Researcher: The target is the signal recognition particle 19 kDa protein from Thermoplasmata.

Target sequence: MRDKWVIWPIYIDATASRKQGRKISRERAVKNPTADDIVKAAKKLGLNPVKEEKSYPKRWWRREGRVLVDKKERKMSILVKIAENVKQSKLNI

Starting minibinder sequence: SKKRLLKKFAYMAVSFIKYLLEEGKVSKKEADELKKEAGKILKKYKNNEISEEEFKKESEKLFDKLEELGGGDFGVEQASEEELEEAYEELLKQ

Modeller: All structures and effects here come from comparing computed predictions, and none from measurement.

Researcher: Suppose I claim that the binder with F63→A and the starting design bind about equally. True or false?

Modeller: False; the variant is predicted to bind far better. In the binder's third helix, F63 rests against target P57 and W60, whereas alanine meets P57 and K58. The binder's loop shifts too: V76 settles onto target S55 and P57, and E77 pairs with target K54, although D73 loses its bonds to target Y11 and K75. Removing the bulky ring may let the surfaces fit more closely. This design becomes the baseline.

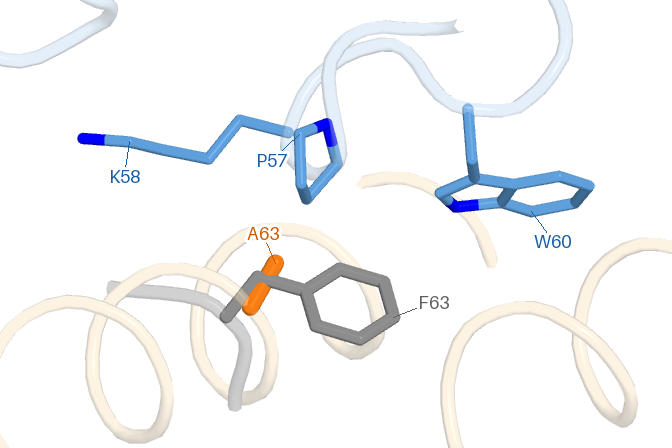
F63→A beside target P57, K58 and W60, with the old side chain gray, the new one orange and target residues blue. In every panel, a dashed line is a polar contact in that particular model; the text follows the consensus of the predictions, so the two can differ.

Researcher: With F74→I added, would you call the result a stronger or weaker binder?

Modeller: Much weaker, by prediction. F74, in the binder's loop, only grazes target W8, P57 and R66, yet with isoleucine the binder cannot be placed reliably. Such light contacts don't explain so large a loss. The baseline stands.

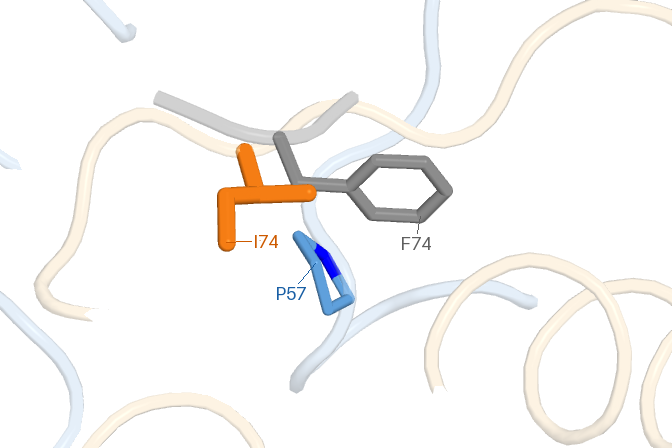
F74→I shown with target P57.

Researcher: How would F74→E alter the interaction with the target?

Modeller: It is expected to weaken it greatly. With a negative charge replacing the ring near target P57, no dependable bound arrangement emerges. Since hydrophobic isoleucine also fares badly, charge is unlikely to be the whole reason. F74 stays.

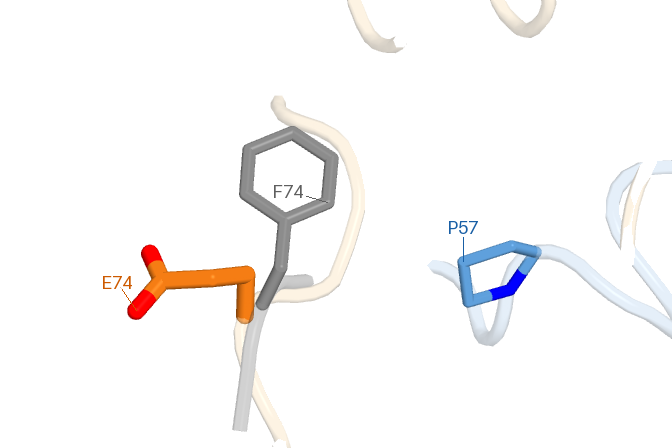
F74→E shown with target P57.

Researcher: What consequence does S59→R have for binding?

Modeller: Predicted binding becomes much weaker. Binder S59, in the third helix, lies against target W60 and hydrogen-bonds to it. Arginine gives that up for target W61, and binder L5, F9 and F55 all lose W60 as well. New contacts from the loop don't compensate. A long side chain seems to disrupt the pocket around that tryptophan, so serine is kept.

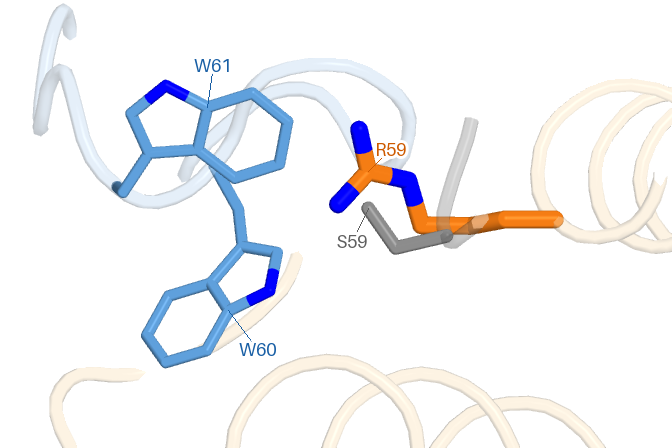
S59→R beside target W60 and W61.

Researcher: The V76→A design and the baseline bind about equally. Is that true?

Modeller: No; the variant is modelled as binding far worse. The backbone hydrogen bond between this loop position and target S55 survives, but alanine loses valine's packing against target S55 and P57. The backbone bond apparently needs support from a side chain that covers this patch. Valine remains.

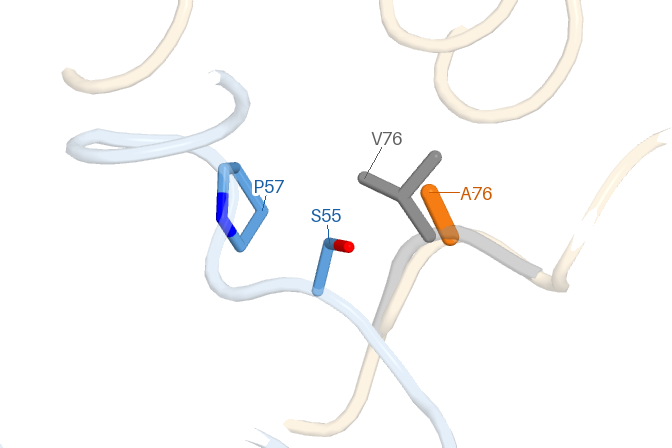
V76→A beside target S55 and P57.

Researcher: Would K8→V make a stronger or weaker binder?

Modeller: Neither; predicted binding is comparable. Lysine and valine both lean on target W60 from the binder's first helix, suggesting that lysine contributes through its hydrocarbon stem more than its charge. The baseline keeps K8.

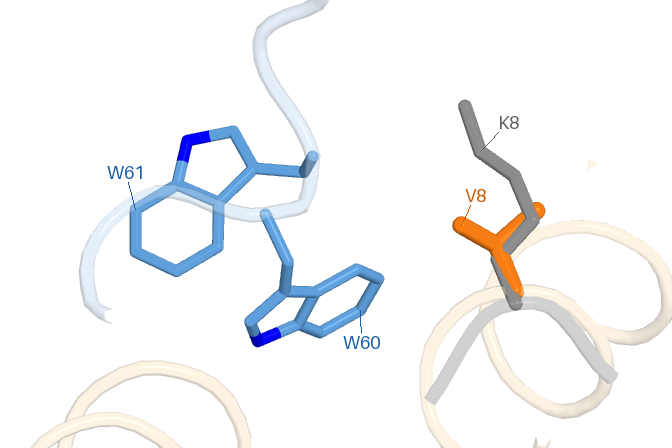
K8→V with target W60 and W61.

Researcher: How would E67→L affect the interaction?

Modeller: It likely wouldn't, according to the prediction. Binder E67, in the third helix, forms a salt bridge with target K58. Leucine instead nestles against target P57 and K58, while binder M12 loses target P57 and binder Q78 loses target E53. The gains and losses may simply cancel, and the change is not carried forward.

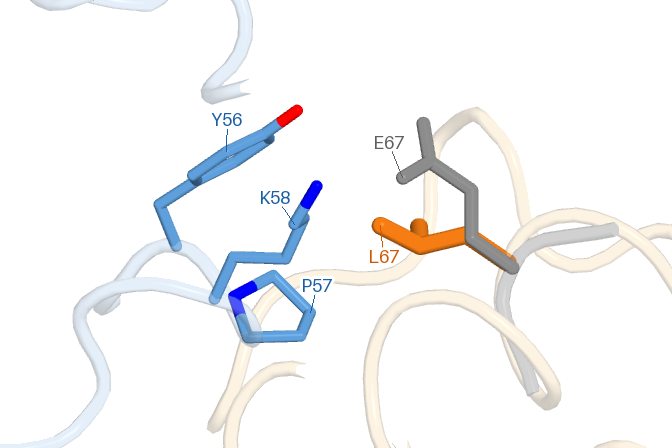
E67→L with target Y56, P57 and K58.

Researcher: What does S59→K do to binding?

Modeller: Modelled binding becomes weaker. Lysine loses serine's hydrogen bond and packing with target W60 and only brushes W61. Binder K8 and Y11 pick up interactions with W60, but binder L5, F9 and F55 lose theirs, just as with arginine. Both long, positive side chains appear to displace the tryptophan from its pocket. S59 stays.

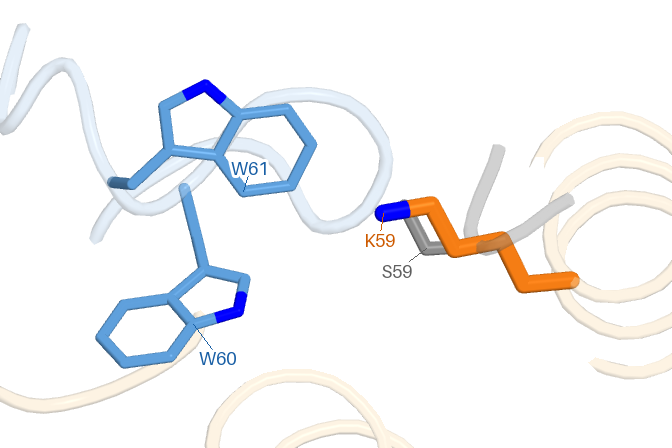
S59→K beside target W60 and W61.

Researcher: True or false: M12→R leaves binding about where the baseline has it?

Modeller: False; the prediction is far worse binding. From the first helix, binder M12 spans target P57 and W60, and with arginine there is no trustworthy model of the complex. Flexible, nonpolar methionine probably suits these rings much better than a charged group that prefers water. The baseline is unchanged.

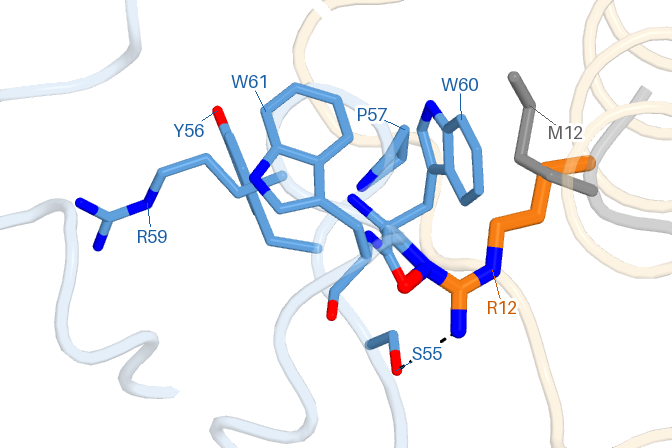
M12→R near target residues including Y56, P57, R59 and W60.

Researcher: If L5→M were made, would the binder be stronger or weaker?

Modeller: Neither; it is expected to bind much as before. Binder L5, in the first helix, touches target W60. Methionine preserves that contact and also reaches W61, while binder D64 loses a salt bridge to target K19. Either hydrophobic side chain seems adequate here, and leucine is retained.

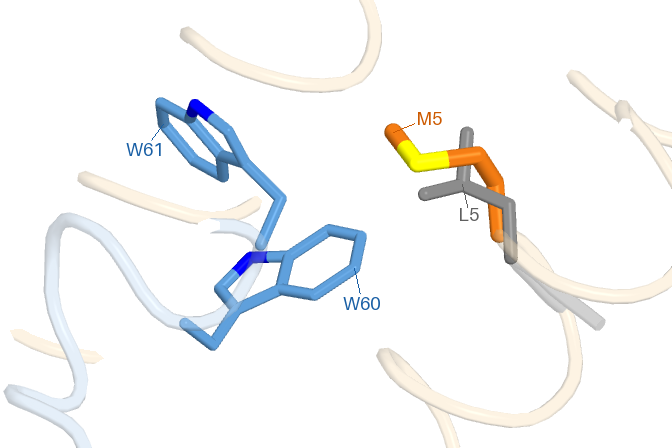
L5→M with target W60 and W61.

Researcher: How would the interaction respond to G75→S?

Modeller: It is predicted to weaken sharply. Binder G75 skims target W8, K54, S55 and R66. Serine presses more fully against W8 and K54, but binder M12 loses target P57, and binder D64 its salt bridge to target K19. Glycine may allow a loop shape or close approach that serine hinders, so added contact need not help. G75 stays.

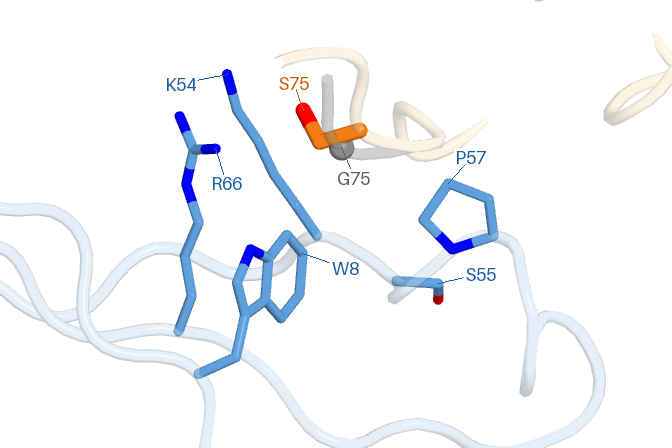
G75→S among target W8, K54, S55, P57 and R66.

Researcher: What effect does E60→D have on binding?

Modeller: Computed binding becomes weaker. Binder E60, in the third helix, lies along target K58. The shorter aspartate forms a salt bridge with that lysine instead, while binder E67 loses its own bridge to it and binder A63 loses target P57. The design seems to swap one bridge for another at the cost of packing, so E60 is kept.

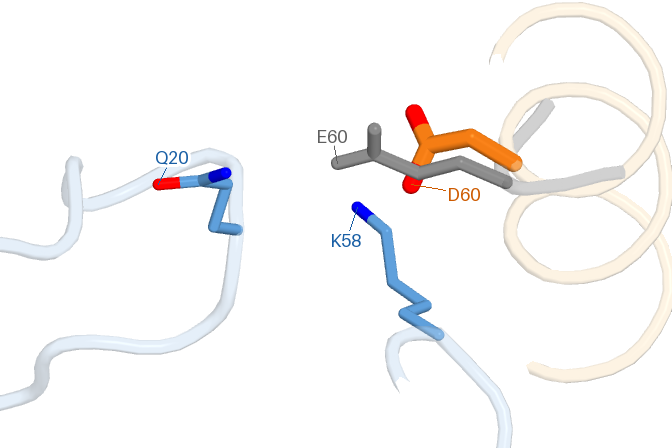
E60→D with target Q20 and K58.

Researcher: Say I claim that the F74→G design matches the baseline. Does that hold?

Modeller: It doesn't; predicted binding is far worse. The ring's faint contacts with target W8, P57 and R66 give way to an uncertain placement of the whole binder. Isoleucine, glutamate and glycine all fail to replace phenylalanine, which may shape the binder's loop, though the target contacts cannot establish that. F74 remains.

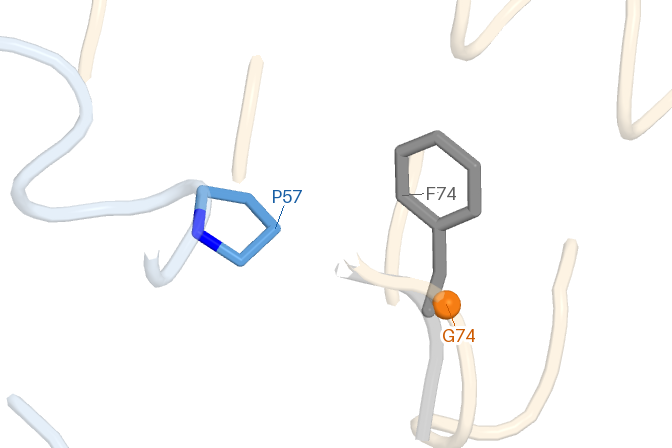
F74→G shown with target P57.

Researcher: Would you expect a stronger or weaker binder from V76→W?

Modeller: A far weaker one, as modelled. Valine fits against target S55 and P57 with its backbone bonded to S55, whereas tryptophan yields no credible docked structure. Taken with alanine, this suggests a site with a narrow size preference, which valine meets. The baseline stands.

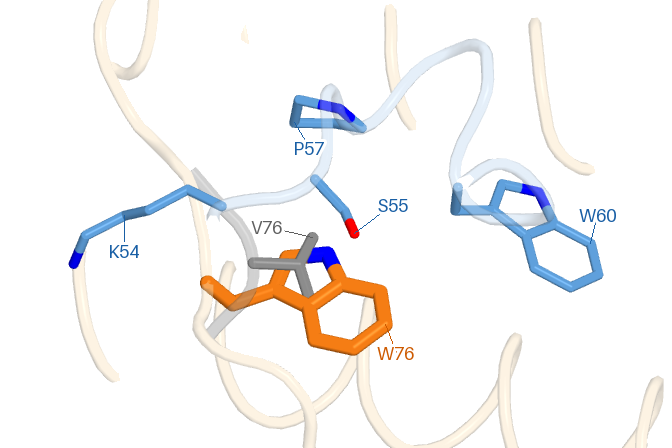
V76→W with target K54, S55, P57 and W60.

Researcher: How would E67→M alter the interaction?

Modeller: It is predicted to strengthen it. Methionine trades the salt bridge with target K58 for packing against target Y56 and K58, while binder M12 loses target P57. Leucine brings no gain here, so hydrophobicity alone seems insufficient; the unbranched chain's reach to Y56 may be the difference. The baseline is now F63→A + E67→M.

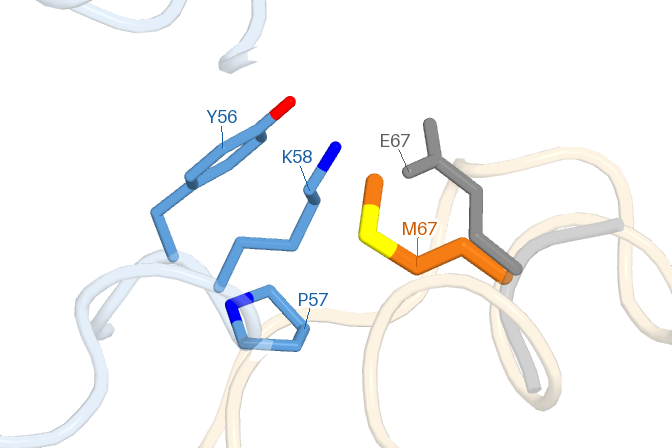
E67→M with target Y56, P57 and K58.

Researcher: What follows for binding from G72→E?

Modeller: Predicted binding becomes stronger. Binder G72, in the loop, has no consistent contact with the target. Glutamate brings a backbone hydrogen bond with target W8, a hydrogen bond to target Y11 and a salt bridge with target K23, and binder M12 regains target P57. An acid plausibly anchors the loop to this polar, positive patch. The change joins the baseline.

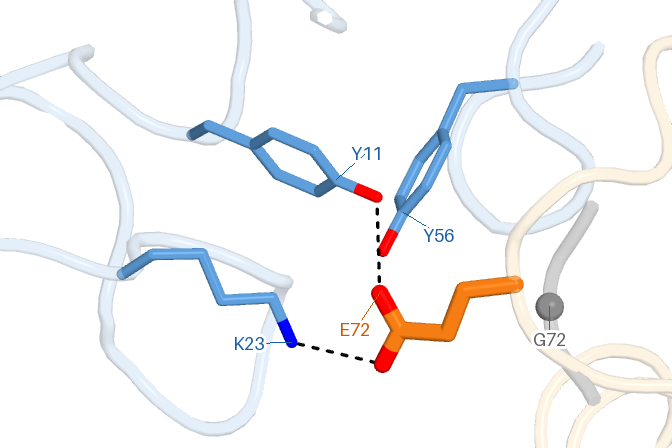
G72→E with target Y11, K23 and Y56.

Researcher: The M12→E design and this baseline bind about equally. True or false?

Modeller: False; it is computed to bind far worse. Methionine covers target P57 and W60, and with glutamate the binder has no reliable position on the target. Both charges fare badly here, which points to a need for nonpolar packing. M12 stays.

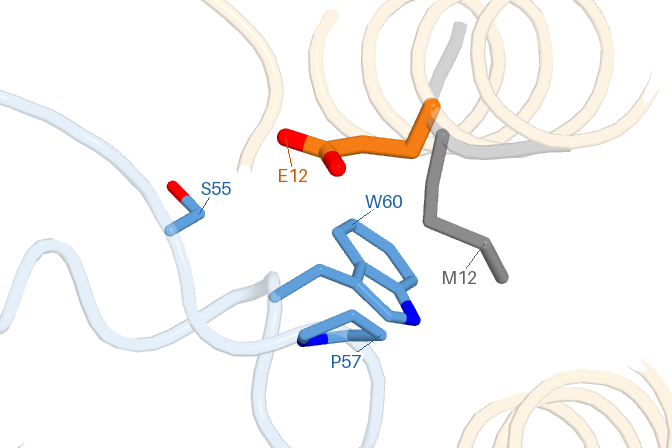
M12→E beside target S55, P57 and W60.

Researcher: Which design ranks highest overall?

Modeller: F63→A + E67→M + G72→E, which is predicted to bind far better than the start and has a confidently modelled interface.

Its sequence: SKKRLLKKFAYMAVSFIKYLLEEGKVSKKEADELKKEAGKILKKYKNNEISEEEFKKESEKLADKLMELGGEDFGVEQASEEELEEAYEELLKQ

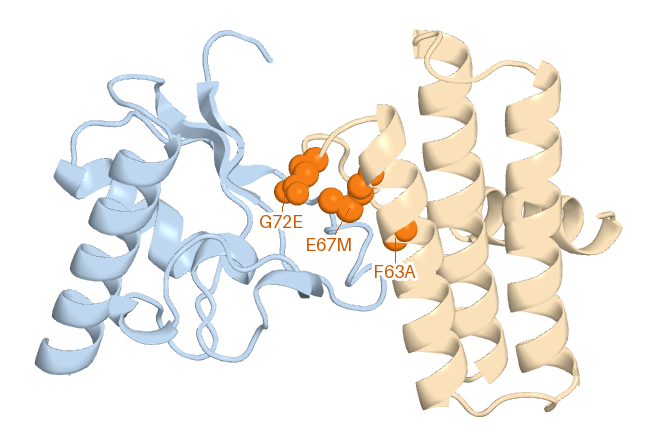
The whole final complex, with the target pale blue, the binder pale orange and the side chains that differ from the start as orange spheres.

Researcher: What does this target want from a binder?

Modeller: The predictions favor a close fit around the target loop from S55 to W61, especially W60. Binder L5, K8, F9, M12 and F55 surround that tryptophan, with a small serine at 59 supplying a hydrogen bond. Position 5 tolerates methionine and position 8 valine, but charges at 12 and long, positive side chains at 59 are disfavored.

Along target Y56, P57 and K58, they favor small alanine at binder position 63 and flexible methionine at 67, with glutamate preferred to aspartate at 60. Binder D64 provides a salt bridge to K58.

In the binder's loop, they favor glutamate at 72 facing target Y11 and K23, phenylalanine at 74, glycine at 75 and medium-sized valine at 76 against target S55 and P57. They argue against much smaller or larger side chains at 76, and against treating F74 or G75 as dispensable because they touch the target so lightly.